User: Which surface of the target, PTS sugar transporter subunit IIA from a Chlamydiota bacterium, does this nanobody cover?

Target: MPISEIYQSSLIIPDAIVFFEKASQIEVIDTLFSAVLDPLQGLEPQSIRERILEREGLSSTCIGAQIAIPHVKVEGLDRFILSLGVHKEGVDWSASDGMGVHLILLILGPDVEPIYYLNYLSSLTRRLKNHNLKEKLMSSQTAQEAFEIFKTEDESWI

Starting nanobody: QVQLQESGGGLVQAGDSLRLSCAASGRTISNFVMGWFRQAPGKEREFVAASFFDTYYADSVKGRFTISRNNAKNTVYLQMNSLKPEDTAVYYCVAVEVEKVYDFGDPADIEYWGQGTQVTVSS

The two are predicted to dock like this:
């Protein structure tokens, strides 16, 4: 699948953008997962939640630059579903650089061809590490403000 | 710069197993998508497997090949089981920094290539 089609496969909506002050890693994951429960009707959400935590427990999904991308494949899902957390104080994600993370992107992916999934995750990593986007998101205060930042810096997210 | 050196190739019979190793030097591999490509005679280089947070496989090798990595030893492995004559190829270890990956399945987007190791599977 071409890279341009990867960018068009899923979008972040304001209801799936959540702000945290002091929440723990588990609290962040739980809240981000709760924000996307509606599209998961009929797909056993408790099992999905458990798999996210199991995957994260094996090794940190921190990608540097104070960003983490907890993720799981979901059987029966027909698109990628994204939930973004902005953590004002930073949260421990067992990062190799010892720094807390401030942006957390929860990724629920459909069962697609392996290379497409890899390219999609890598694309999200690159797009989220964009200096202007990352800096503005980390300084934002509300989901509506974050949505407007996406519109001006990288509208392919919305 | 990253240097990649493969080893473990050779001549085997159909049904046999073989384990390839790839030693990386110059930089640690912890922030790289690591993988394997192969090129059969007269064919284009094709994606075989990748290791990132998870593992990823081409359909032709799924269930038979296993990629693994040891970041502490800066090494990547490809365990190849139930080998078939159509697996005959030069196998290349490859690497791309995670944030530079656009299409890992496209050889033109691969940042670093090893020298390759020949695997020949006879009937």

Expert: It covers a helical face from target P114 to K129 and a neighbouring patch including R55, I63 and H71. Numbering is sequential along each chain, without an antibody scheme. All structures and outcomes here are computed, not measured.

User: How does Y56R in CDR2 affect binding?

Expert: Very negatively, the prediction suggests. Binder Y56 rests against target P114, Y117 and L118, whereas arginine yields no reliable pose. This hydrophobic patch probably suits a ring better than a charge.

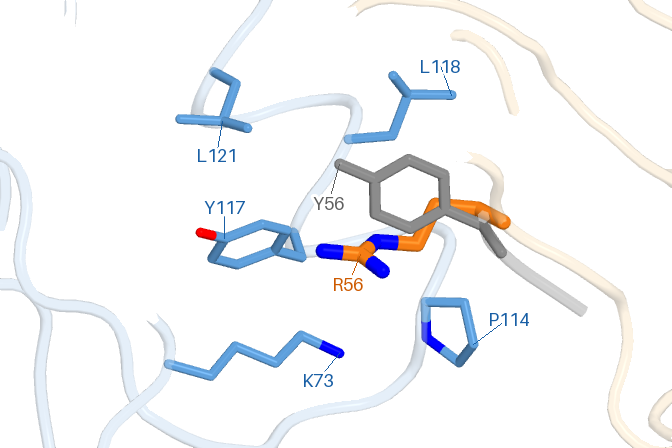
Y56R near target P114, Y117 and L118, with the old side chain gray, the new orange and target residues blue. The close-ups each come from a single predicted structure, whose polar contacts are dashed; the discussion ignores those that don't recur across predictions.

User: Does V33F in CDR1 make the association less stable?

Expert: Yes, it is predicted to be far less stable. The valine touches target L118, and phenylalanine leaves the binder's placement uncertain, perhaps because the ring cannot fit.

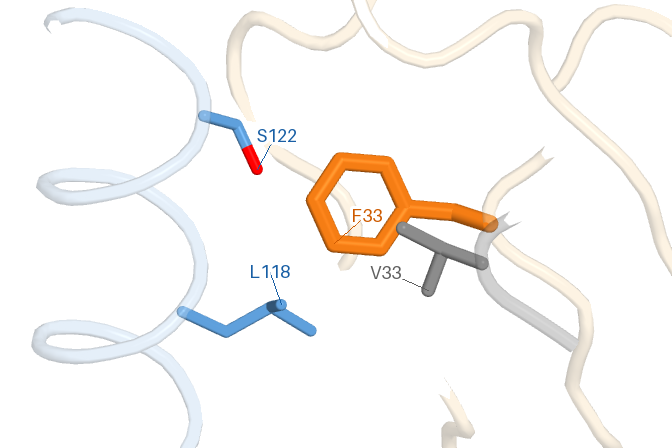
V33F beside target L118 and S122.

User: True or false: F52W in CDR2 loosens binding.

Expert: False; predicted binding is tighter, making this design the current lead. Phenylalanine meets only target L118, while tryptophan also reaches L121, S122 and T125. The broader ring seems to cover the helix better.

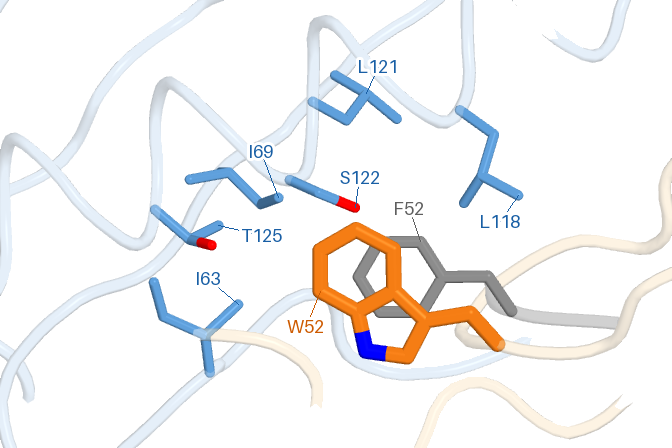
F52W among target L118, L121, S122 and T125.

User: What is the impact of Y56L on that lead?

Expert: Negative, by prediction. Leucine retains the tyrosine's contacts with target P114 and L118, so these don't explain the drop. Since arginine also fares poorly, a flat ring may matter.

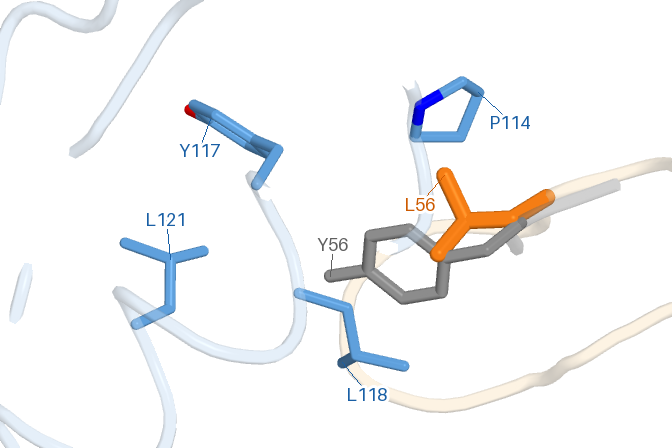
Y56L beside target P114 and L118.

User: Does D103N in CDR3 destabilize the complex?

Expert: No, computed stability is about the same, and the aspartate stays. Both side chains hydrogen-bond to target N119, so the charge looks dispensable.

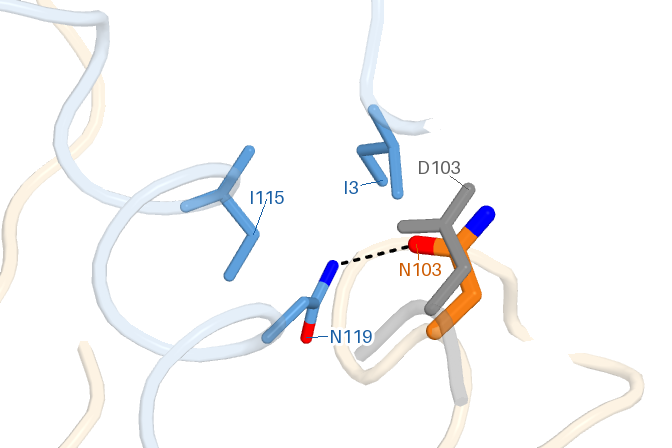
D103N near target I115 and N119.

User: True or false: G105E in CDR3 weakens binding.

Expert: True, as modelled. Glycine only grazes target I115, while glutamate lies against it. Placing a charge beside that hydrophobic side chain may cost more than the contact earns.

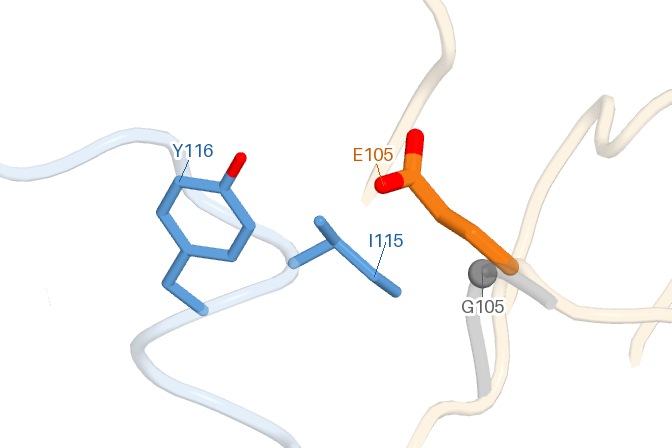
G105E beside target I115 and Y116.

User: How would you describe the effect of W52L?

Expert: Unfavorable for predicted binding. Leucine keeps target L118 but gives up L121, S122 and T125. Binder V98 and E99 gain contacts with target S122 and R126 respectively, apparently too little to replace the large ring.

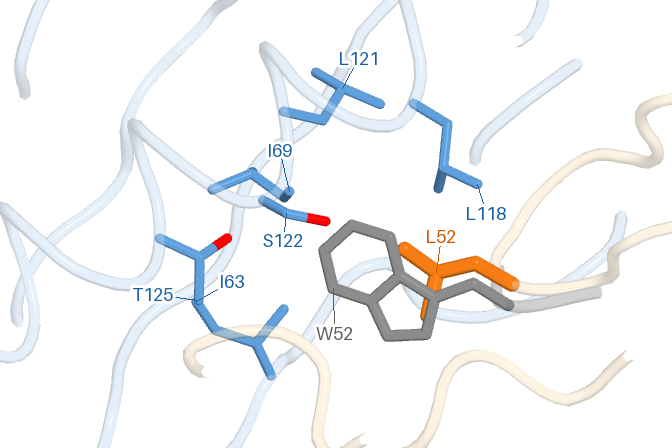
W52L among target L118, L121, S122 and T125.

User: Is the association less stable with K100R in CDR3?

Expert: No, expected stability is similar, so the lysine remains. It just brushes target R126, and arginine finds no lasting partner, suggesting this side chain contributes little.

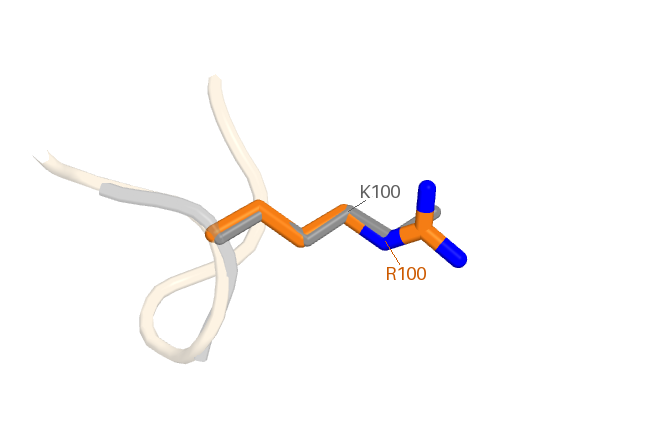
K100R, with no target residue near enough to draw.

User: True or false: the Y102D design, mutated in CDR3, binds less tightly than the current lead.

Expert: True, the prediction is weaker. Tyrosine leans on target R126; aspartate loses that contact and only skims target N119.

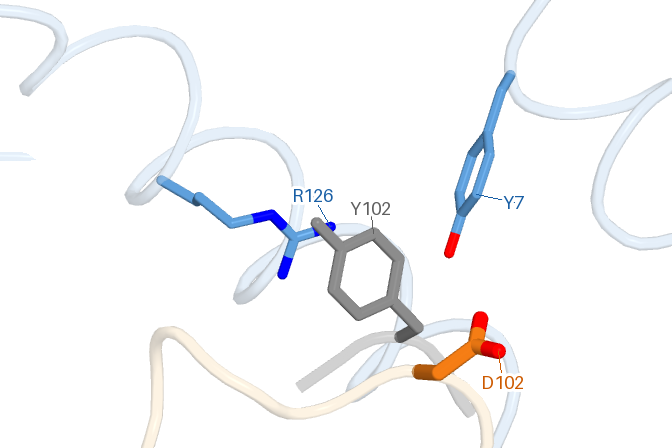
Y102D near target Y7 and R126.

User: What does D54S in CDR2 do to binding?

Expert: It lowers predicted affinity. Aspartate forms a salt bridge with target R55 and a hydrogen bond with H71. Serine keeps neither, presumably being too short and uncharged, and binder F53 also loses its backbone hydrogen bond to target R55.

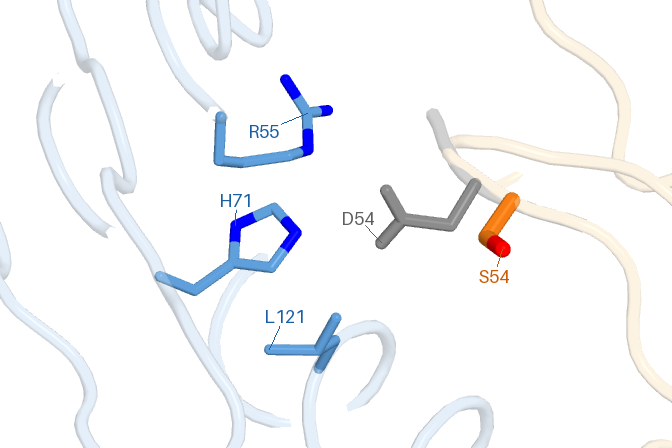
D54S near target R55 and H71.

User: Does Y102R make the complex less stable?

Expert: No, modelled stability is comparable, and the tyrosine stays. Like aspartate, arginine leaves target R126 and merely grazes N119, so lost packing alone cannot explain Y102D. Negative charge or short length may be responsible there.

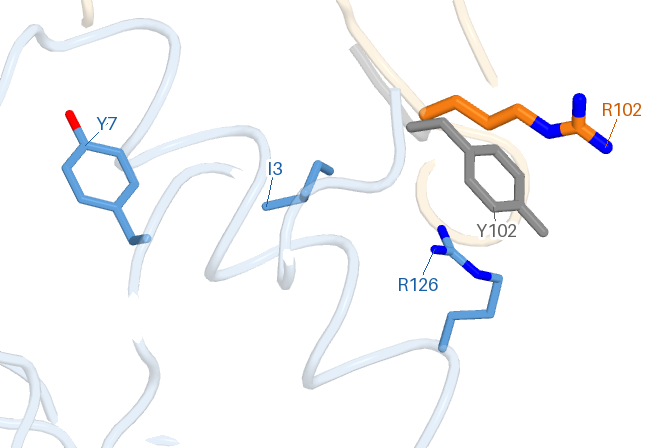
Y102R near target I3, Y7 and R126.

User: True or false: G105P reduces affinity.

Expert: False; predicted affinity rises, and F52W+G105P becomes the current lead. Proline, like glycine, hardly meets target I115, but binder N31, Y56 and E99 gain contacts with target I63, I115 and R126 respectively. Binder D59 no longer sits near the like-charged target E113, though binder D54 loses its links to target R55 and H71. Proline may stiffen CDR3 and shift the fit.

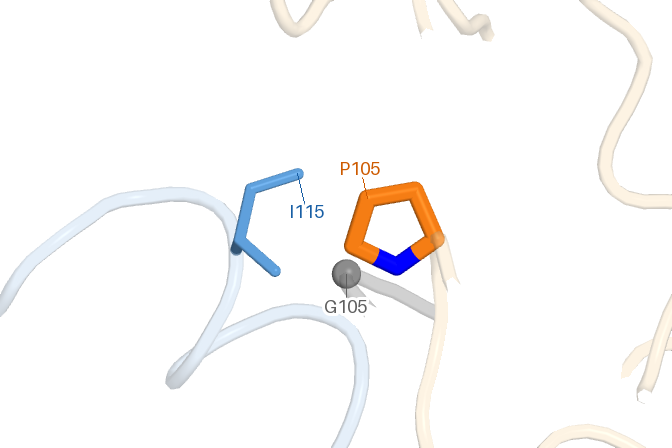
G105P beside target I115.

User: How does F104I in CDR3 affect that lead?

Expert: Predicted binding falls sharply. Phenylalanine nestles against target I115 and L118, with a backbone hydrogen bond to N119. Isoleucine gives no dependable pose, suggesting that hydrophobicity without the ring's shape is insufficient.

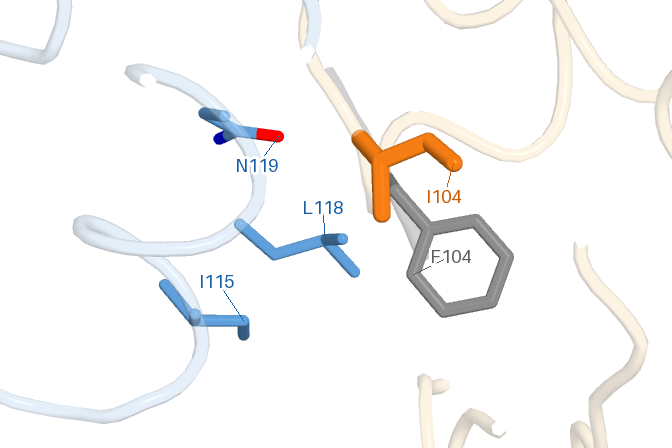
F104I among target I115, L118 and N119.

User: Does V101Q in CDR3 destabilize the association?

Expert: Yes, greatly, according to the prediction. Valine touches target S122 and makes a backbone hydrogen bond to R126; glutamine only rests against R126. Binder N31 and E99 lose their hold on target I63 and R126 respectively, although binder W52, D54 and V98 gain contacts. The longer, polar side chain may displace the loop.

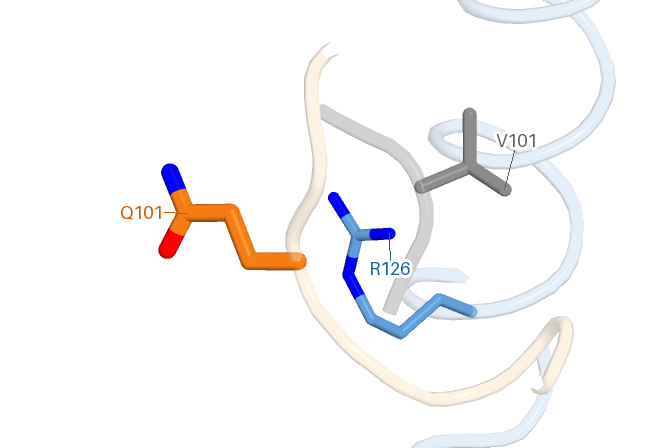
V101Q near target R126, with the old binder overlaid on the new pose.

User: True or false: D103N, now added to F52W+G105P, loosens binding.

Expert: False; computed binding is roughly equal, and the mutation is not kept. Either residue now makes only glancing contact with target N119, which may explain the tolerance.

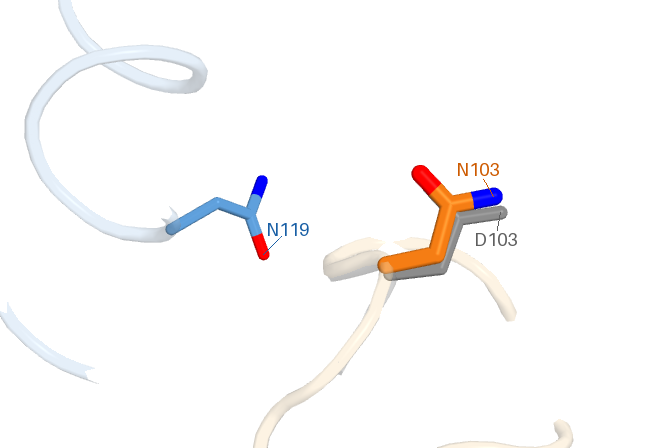
D103N beside target N119.

User: Which design is best overall?

Expert: F52W+G105P is predicted to bind far better than the starting nanobody, with moderate confidence in its interface.

Final sequence: QVQLQESGGGLVQAGDSLRLSCAASGRTISNFVMGWFRQAPGKEREFVAASWFDTYYADSVKGRFTISRNNAKNTVYLQMNSLKPEDTAVYYCVAVEVEKVYDFPDPADIEYWGQGTQVTVSS

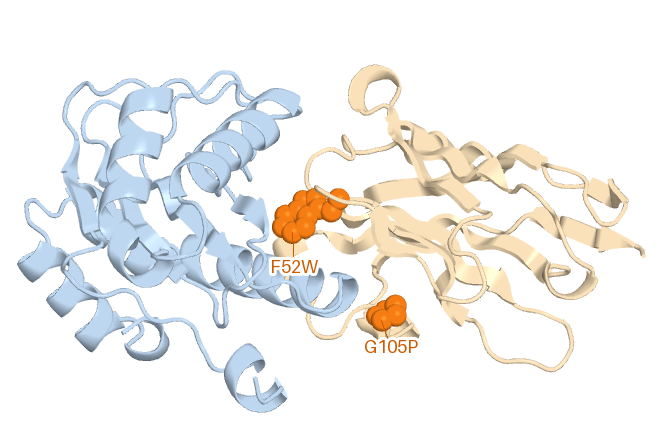
The final complex, with the target pale blue, the binder pale orange and binder W52 and P105 as orange spheres.

User: What does this target want from a binder?

Expert: The predictions favor aromatic rings around target I115 and L118: binder W52, Y56 and F104, alongside a small V33. In CDR3, they favor compact V101 against target S122 and R126, and proline at binder position 105.

Binder F47 touches target I115, binder F53 covers the patch around target I63, and binder E99 pairs with target K129, but no mutation tests these. Binder D54 is preferred to serine, at least before G105P removes its contacts. K100R, Y102R and D103N appear neutral.

The predictions argue against replacing the central rings with aliphatic or charged side chains, putting phenylalanine at binder position 33 or glutamine at 101, and placing acidic residues at binder positions 102 or 105.